An anti-sigma factor antagonist from bacteria poses a mixed chemical problem for an antibody. The site combines helical surface and loops, with long, positively charged arginines close to an aspartate, a few hydrophobic side chains and a run of very small residues. A binder has to accommodate both the charges and the uneven shape. All structures and binding effects here are computed, not measured, and may be mistaken.

Target sequence: MFSMQLEPHGVVRLTGRLDASEADRAIDGLDAITGPVTLDCSNLEYISSAGLSVMLVTHRRLRAAGHALRLTNLQPRVRNVFTYAGLHRVLQIE

Starting antibody Fv: VH: EVQLVESGGGLVKPGGSLKLSCAASGFTFSKYSMSWVRQTPEKRLEWVAMINDDGSDTYYPDSVKGRFTISRDNAKNTLYLQMSSLRSEDTAMYYCARQSPRGVFDYWGQGTLVTVSA VL: DIQMTQSPASQSASLGESVTITCLASQTIRKRLAWYQQKPGKSPQLLIYAASALFDGVPSRFSGSGSGTKFSFKISSLQAEDFVSYYCQQYFSLPLTFGGGTKLEIK

Computed backbone of the complex, before any changes:
Amino acid sequence: MFSMQLEPHGVVRLTGRLDASEADRAIDGLDAITGPVTLDCSNLEYISSAGLSVMLVTHRRLRAAGHALRLTNLQPRVRNVFTYAGLHRVLQIE
Amino acid sequence: EVQLVESGGGLVKPGGSLKLSCAASGFTFSKYSMSWVRQTPEKRLEWVAMINDDGSDTYYPDSVKGRFTISRDNAKNTLYLQMSSLRSEDTAMYYCARQSPRGVFDYWGQGTLVTVSA
Amino acid sequence: DIQMTQSPASQSASLGESVTITCLASQTIRKRLAWYQQKPGKSPQLLIYAASALFDGVPSRFSGSGSGTKFSFKISSLQAEDFVSYYCQQYFSLPLTFGGGTKLEIK
Repeated sequence: MFSMQLEPHGVVRLTGRLDASEADRAIDGLDAITGPVTLDCSNLEYISSAGLSVMLVTHRRLRAAGHALRLTNLQPRVRNVFTYAGLHRVLQIE
Repeated sequence: EVQLVESGGGLVKPGGSLKLSCAASGFTFSKYSMSWVRQTPEKRLEWVAMINDDGSDTYYPDSVKGRFTISRDNAKNTLYLQMSSLRSEDTAMYYCARQSPRGVFDYWGQGTLVTVSA
Repeated sequence: DIQMTQSPASQSASLGESVTITCLASQTIRKRLAWYQQKPGKSPQLLIYAASALFDGVPSRFSGSGSGTKFSFKISSLQAEDFVSYYCQQYFSLPLTFGGGTKLEIK
């Protein structure tokens, strides 16, 4: 199960499992946000390669508008997936 | 009323330099990403630089990277484009453009003409 | 880089007719496409964003559609002031790129 909660100041809290079945919905939900986006990943338990693609698509879109994508509070196992894929070099991960 | 007024265009020889300015009014300048867009004599539109709201990030296409520098002074509500190593293909009308929060160019200035000719 | 192929380069039409202009993107841009109008001697002006959303103050005779790689722009009931140039532009990824333009001429 996967969910996103929009919070003030462009913060989106991610919860659960972001996989291929959720990727299109996640892209669409993030696309609705104007301005910079901060993803609070404290409750993100799993991310697939399709989930990593959500982050890259959103990053490219935000950058085209002069905005940043930030990821915060990644759990260690999920952070390792980003690092193994090399995305720590592309994304702002705090 | 949103207004963008470019200045600093003119005739310059190849290899020369020129600095364009864009005076902004009618909106909170420091809240918007800004771009320079040029239109060639053949009427092709080309984006040439973008700067985010506080000036911390800048972006360029390969055609001008290393030769053009976009900057802003939010206290003066002014956007700049420093151009160097100018070439004949840089001849164009240069527009200052505001980017909406979604990234489209919602307001444009009237442009300033840059002619690069021997 | 995402290339935008706009067609036709020019189009003739009579007052009151409808015209359709197309843009093809070399990669998906989802709905991140804008249409601009440019009158002679003036800067471009935003008409449509998000492929189909009218910018404030734009007459309803202008419309846009499409998603992914194929986009259309339509002017219904052409008026004299509409015989000018039009450009599409993707804002999905850097570098930001424009179509080659369409000049609309009165028949």

Numbering runs sequentially along each chain. Antibody residues are marked heavy or light, and unmarked residues belong to the target. Each round is built on the best design so far and compared with it, and its substitutions are dropped unless described as kept.

What is the expected affinity change for light L96→K? The leucine, in CDR-L3, only grazes the target's A64.

Prediction: An increase, and the substitution is kept. The lysine packs against A64 and hydrogen-bonds to its backbone, probably gaining by offering an amine to a carbonyl that leucine cannot satisfy. The gain comes although heavy S33 and heavy Q99 lose their hydrogen bonds to the backbone of A65 and A64, respectively, and heavy P101 loses its packing on T34.

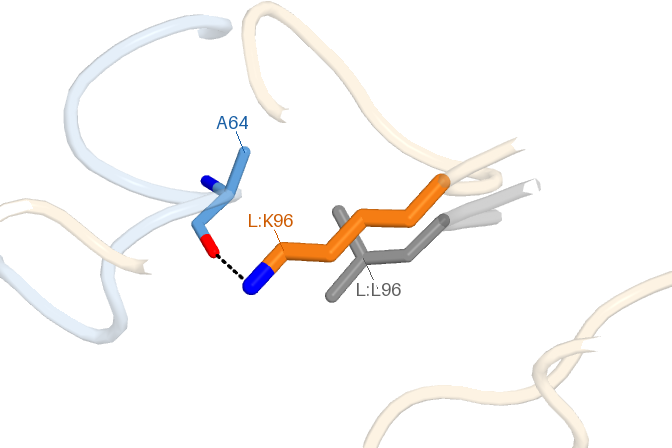
Light L96→K beside A64, with the old side chain gray, the new one orange and the target blue. Each close-up shows one of several predicted models, with close polar atoms joined by dashes; the text goes by what most predictions agree on, which may be fewer bonds.

Would ordering light F92→K be expected to give me a better binder than I have now? This CDR-L3 phenylalanine lightly touches V57, R60, R61 and A64.

Prediction: No, a much worse binder. The variant has no reliable modelled pose. A likely difficulty is that lysine brings a positive charge toward two target arginines while removing a ring beside V57.

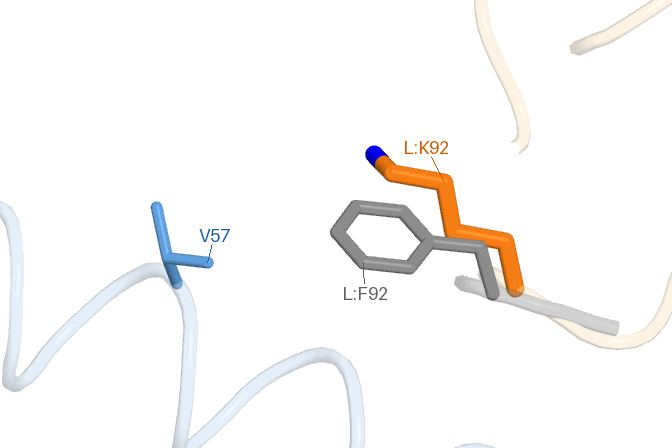
Light F92→K near V57.

I'm deciding whether to order heavy G103→A, which replaces a CDR-H3 glycine that just brushes A64 and A65. Is it predicted to bind better or worse?

Prediction: Far worse, with no dependable placement on the target. Even a methyl group may be too much here, or the loop may need a backbone shape that glycine adopts most easily.

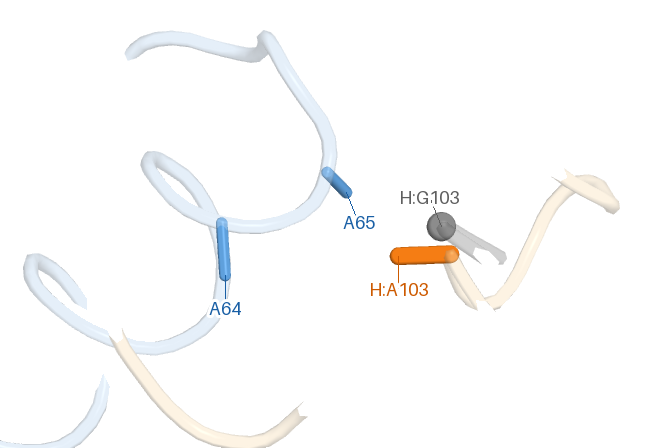
Heavy G103→A beside A64 and A65.

Could you tell me whether light R32→F/F92→Y is predicted to improve binding? Light R32, in CDR-L1, forms a salt bridge with D31 and a hydrogen bond to its backbone, but also lies against the like-charged R61. Light F92 skims V57, R60, R61 and A64.

Prediction: Yes, computed binding improves greatly, and both substitutions are kept alongside light K96. Light F32 packs on D31 and R61, light Y92 retains the same faint contacts, and light R30 gains a salt bridge with D31. Plausibly the ring relieves repulsion with R61 while light R30 takes over the acid, but neither substitution can be credited alone.

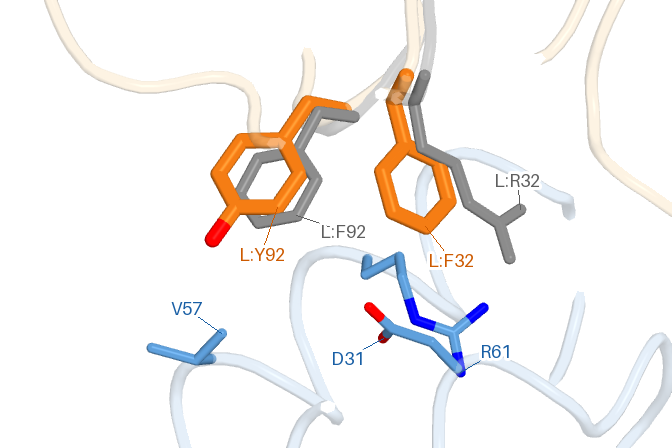
Light R32→F/F92→Y with D31, V57 and R61.

I'm curious whether heavy P101→L/light S93→R is expected to leave the target more firmly bound. In the best design so far, heavy P101 packs on T34 and its backbone hydrogen-bonds to H67, while light S93 hardly reaches A64.

Prediction: No, much less firmly, and no trustworthy pose emerges. Losing proline could loosen CDR-H3, and the new arginine adds positive charge near an arginine-rich helix. Either or both could be responsible.

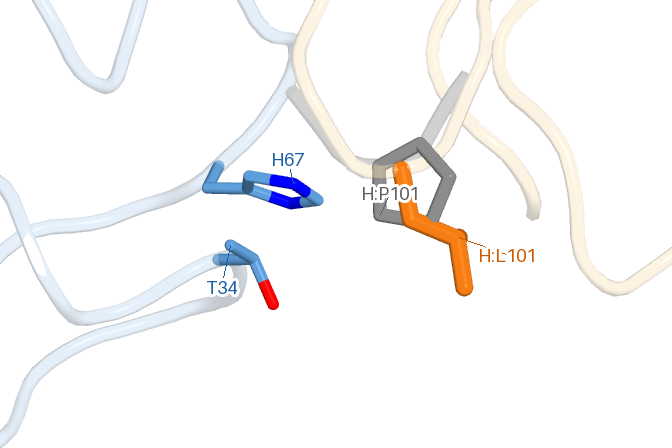
Heavy P101→L with T34 and H67, overlaid on the earlier design's pose.

Does heavy G103→N weaken or strengthen predicted binding? The glycine now has only a glancing contact with A65.

Prediction: It weakens binding sharply, leaving the pose uncertain. Asparagine tolerates some of the backbone shapes that glycine favors, so this result, together with alanine's, suggests a shortage of room.

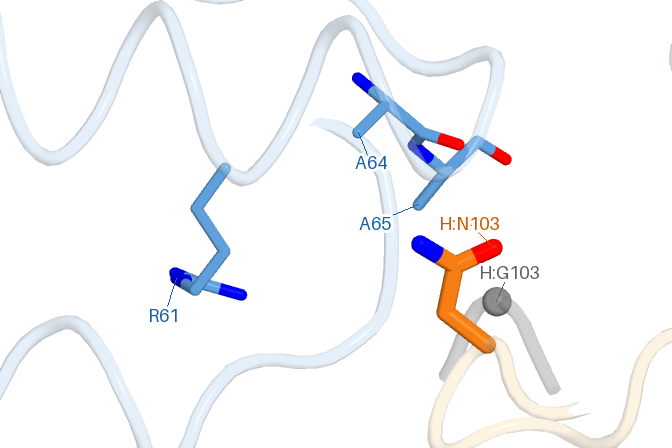
Heavy G103→N near R61, A64 and A65.

What affinity change is expected for heavy S33→R? This CDR-H1 serine sits at the fringe of A65 and G66.

Prediction: A large decrease. No convincing complex is modelled, perhaps because a long, charged side chain cannot fit where the target's backbone passes so near.

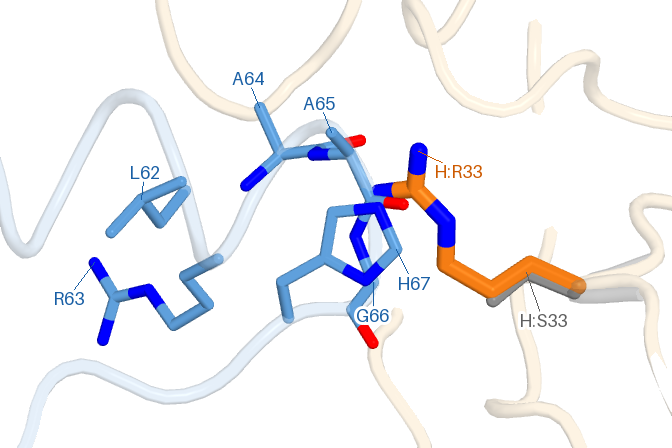
Heavy S33→R with the target stretch from L62 to H67, overlaid on the earlier design's pose.

Would ordering light Y92→W be expected to get me a better binder? The tyrosine makes slight contact with V57, R60, R61 and A64.

Prediction: No, a worse binder. Tryptophan packs more fully on V57 and R61, so the contacts do not explain the decline. Added contact need not mean a better fit.

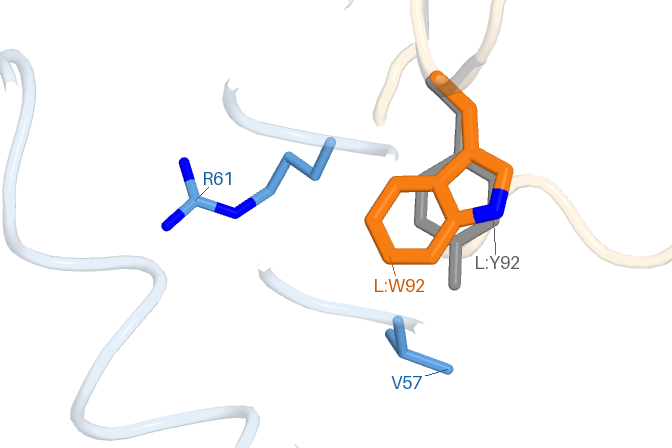
Light Y92→W beside V57 and R61.

I'm considering light R30→K/F32→H. Light R30 packs on I27 and pairs with D31, and light F32 rests on D31 and R61. Is the variant predicted to bind better or worse?

Prediction: Worse. The lysine forms its salt bridge with D28 instead and no longer packs on I27, while the histidine hydrogen-bonds to D31 and packs on R61. The new polar contacts may not repay the lost packing and D31 salt bridge, though the two substitutions' effects cannot be separated.

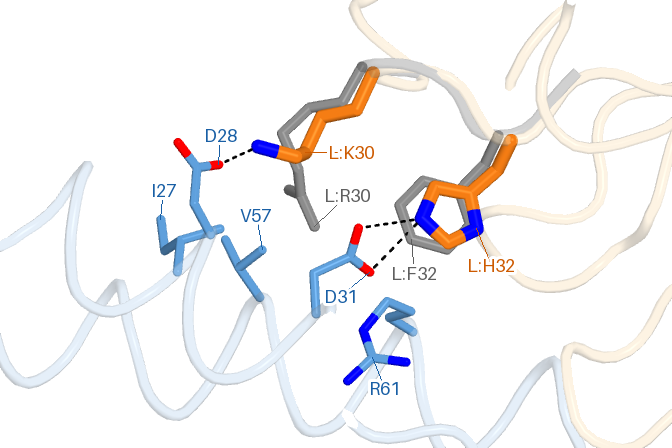
Light R30→K/F32→H among I27, D28, D31, V57 and R61.

Compared with the best design so far, is light L94→Y predicted to improve binding? This CDR-L3 leucine packs against A64.

Prediction: No, binding declines steeply, and the antibody cannot be placed with confidence. A rigid aromatic ring is probably too bulky for the space beside this alanine.

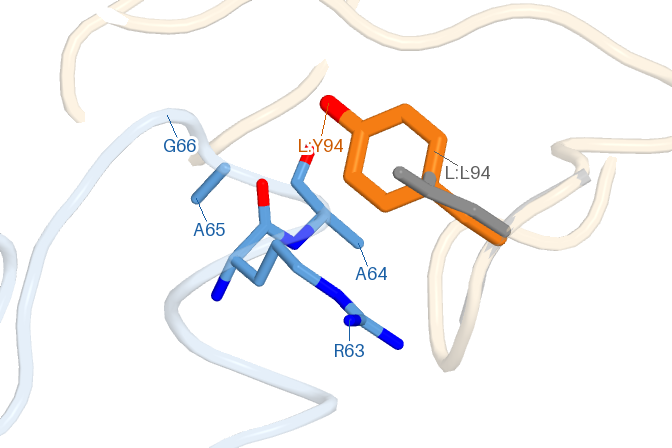
Light L94→Y near R63, A64, A65 and G66, overlaid on the earlier design's pose.

I wonder whether heavy S33→A/light L94→I is expected to hold the target more firmly. The serine grazes A65 and G66, and the leucine lies on A64.

Prediction: No, less firmly. The alanine keeps the serine's faint contacts, and the isoleucine packs on both R63 and A64, so the contacts offer no clear cause. The missing hydroxyl or isoleucine's branching next to the backbone might matter.

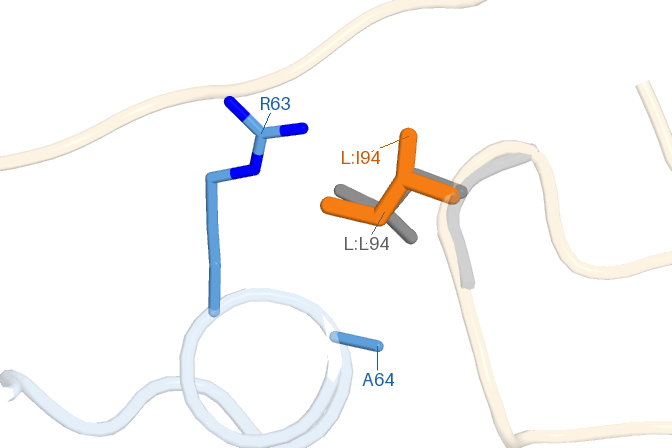
Light L94→I beside R63 and A64.

Does heavy S33→L weaken or strengthen modelled binding? The serine being replaced only skirts A65 and G66.

Prediction: It weakens binding greatly, with no credible pose. Since neutral leucine fares as poorly as charged arginine, size is the likelier problem at this position.

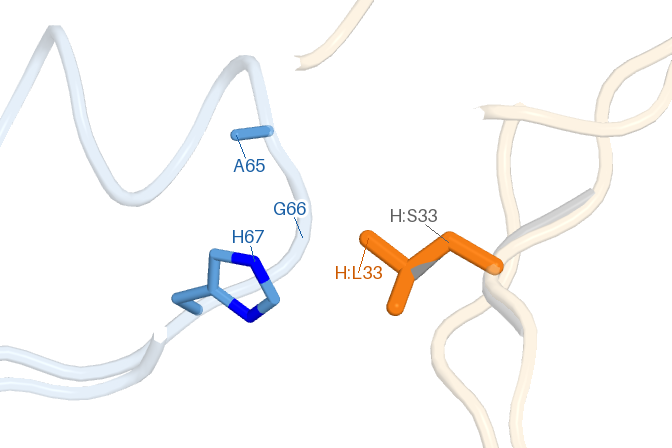
Heavy S33→L near A65, G66 and H67, overlaid on the earlier design's pose.

What is the expected affinity change for light L94→V, which shortens the side chain resting on A64?

Prediction: A large decrease. Valine still packs on A64, so no lost contact accounts for it. Its shorter reach and branching near the backbone may fill the space less well than leucine does.

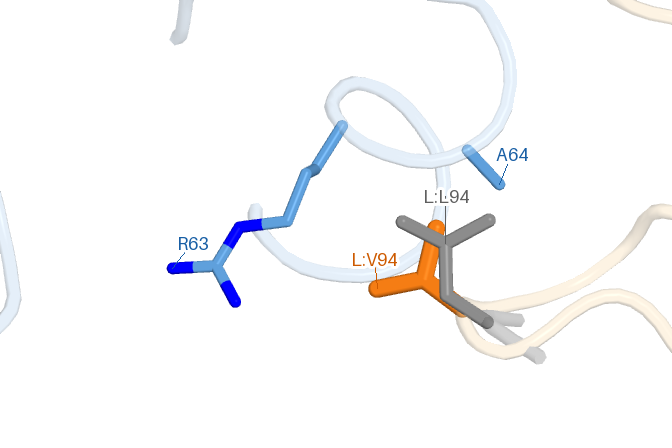
Light L94→V beside R63 and A64.

If I order light F32→Y/L94→R, am I expected to get a better binder? The phenylalanine packs on D31 and R61, and the leucine on A64.

Prediction: No, a far worse one, without a reliable pose. Arginine would put a positive charge near R63 in place of a hydrophobic contact, which makes it a plausible cause. The tyrosine's added hydroxyl is not tested separately.

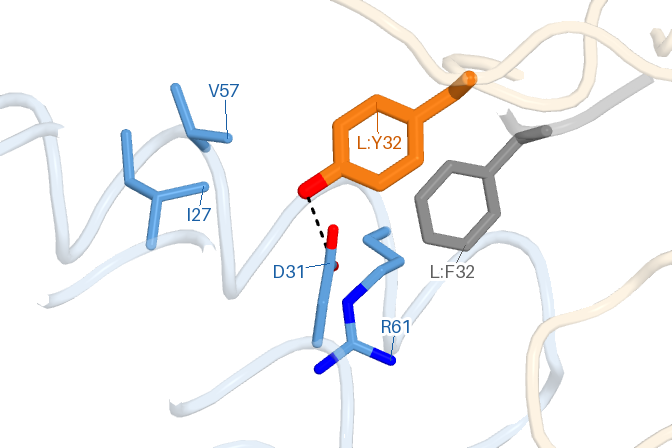
Light F32→Y among I27, D31, V57 and R61.

I'm weighing light R30→L, replacing the arginine that packs on I27 and forms a salt bridge with D31. Is it predicted to bind better or worse?

Prediction: Much worse. Leucine cannot pair with D31 and scarcely reaches I27, and new packing of light S93 on R60 does not compensate. Arginine seems to supply both the charge and the length needed here.

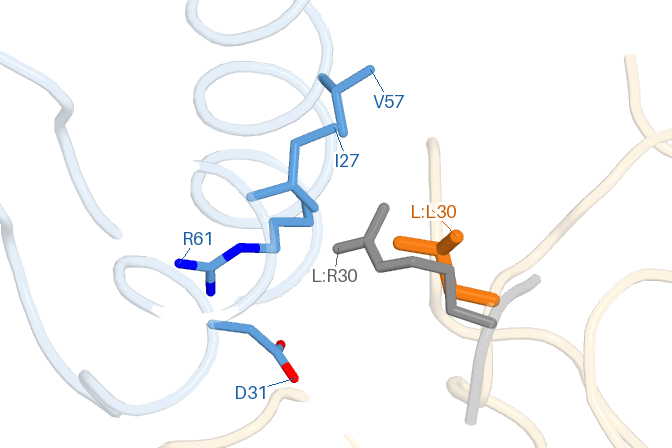
Light R30→L with I27, D31, V57 and R61.

Could you tell me if light Y92→F/L94→W is predicted to have improved binding? The tyrosine brushes V57, R60, R61 and A64, and the leucine packs on A64.

Prediction: No, binding falls heavily and the pose is unresolved. Tryptophan is the likelier cause, given the result for tyrosine at light 94 and the presence of light F92 in earlier designs, but the pair does not prove it.

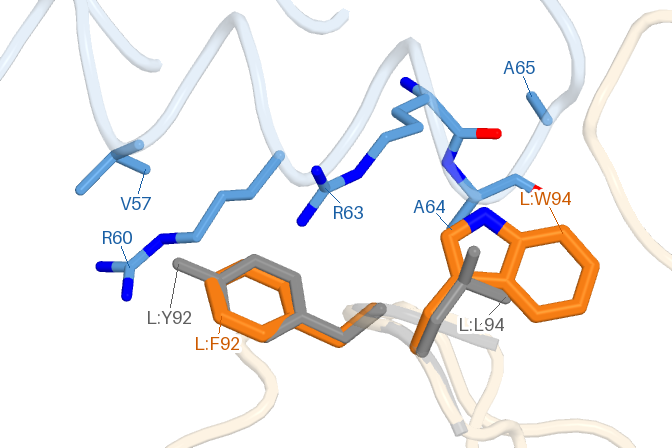
Light Y92→F/L94→W near V57, R60, R63, A64 and A65, overlaid on the earlier design's pose.

I'm curious whether light L94→M, exchanging the branched side chain on A64 for an unbranched one, is expected to grip the target more firmly.

Prediction: No, less firmly. Methionine still packs on A64, and heavy Y59 gains a hydrogen bond to R63, so the contacts leave the loss unexplained. Holding a more flexible side chain in place may carry a cost.

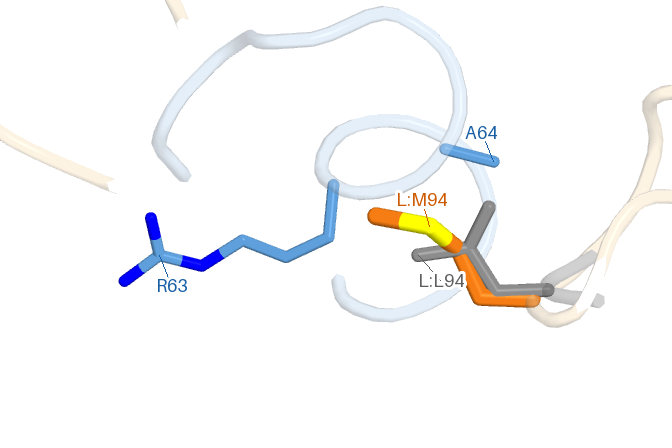
Light L94→M beside R63 and A64.

Does heavy G103→A weaken or strengthen predicted binding now that light F32 and light Y92 are present? The glycine is only just in touch with A65.

Prediction: It weakens binding greatly. This time a pose is modelled, with the alanine packing on A65, light Y92 on V57 and light S93 on R60. However, the backbone of heavy P101 loses its hydrogen bond to H67, suggesting that the extra methyl displaces CDR-H3.

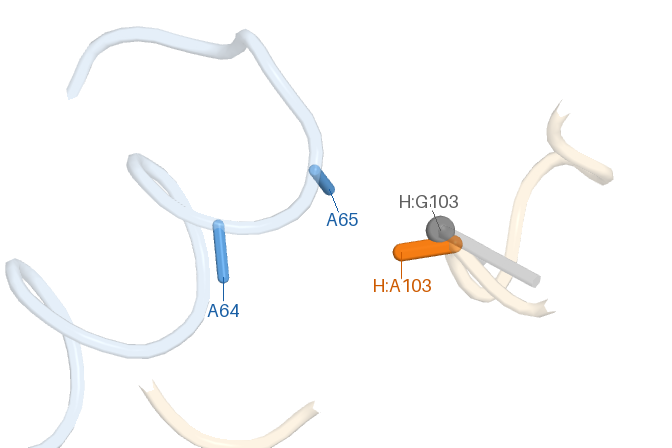
Heavy G103→A with A64 and A65.

The best design overall carries light R32→F/F92→Y/L96→K with an unchanged heavy chain. It is predicted to bind far better than the starting antibody, and its interface is modelled with confidence.

Final sequences: VH: EVQLVESGGGLVKPGGSLKLSCAASGFTFSKYSMSWVRQTPEKRLEWVAMINDDGSDTYYPDSVKGRFTISRDNAKNTLYLQMSSLRSEDTAMYYCARQSPRGVFDYWGQGTLVTVSA VL: DIQMTQSPASQSASLGESVTITCLASQTIRKFLAWYQQKPGKSPQLLIYAASALFDGVPSRFSGSGSGTKFSFKISSLQAEDFVSYYCQQYYSLPKTFGGGTKLEIK

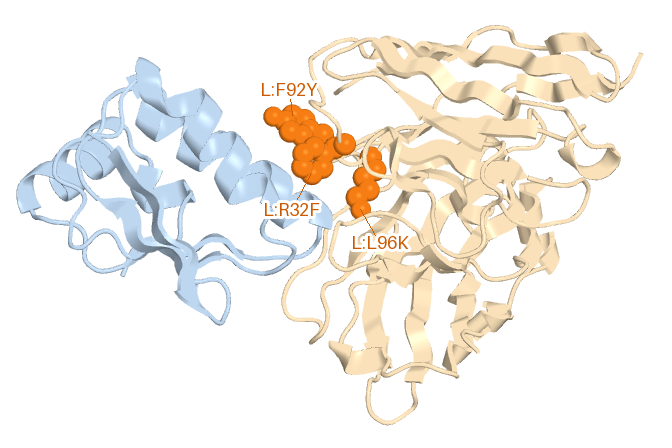
The final complex, with the target pale blue, the antibody pale orange and the side chains that differ from the start as orange spheres.

The predictions favor a binder that surrounds A64 with well-matched side chains: lysine at light 96 to hydrogen-bond to its backbone, leucine at light 94 and heavy M50 to pack on it, and heavy Y59 against neighboring R63. On the charged face, they favor arginine at light 30 to reach I27 and D31, and a neutral phenylalanine at light 32 against D31 and R61. The latter is supported together with tyrosine at light 92. On the target's loops, heavy P101 and heavy R102 pack on T34, and the proline's backbone hydrogen-bonds to H67.

The predictions also favor staying small near A65, with glycine at heavy 103 and serine at heavy 33. The changes to avoid are extra bulk at those two positions, lysine or tryptophan at light 92, loss of the charge at light 30, and replacement of leucine at light 94, even by a similar hydrophobic residue.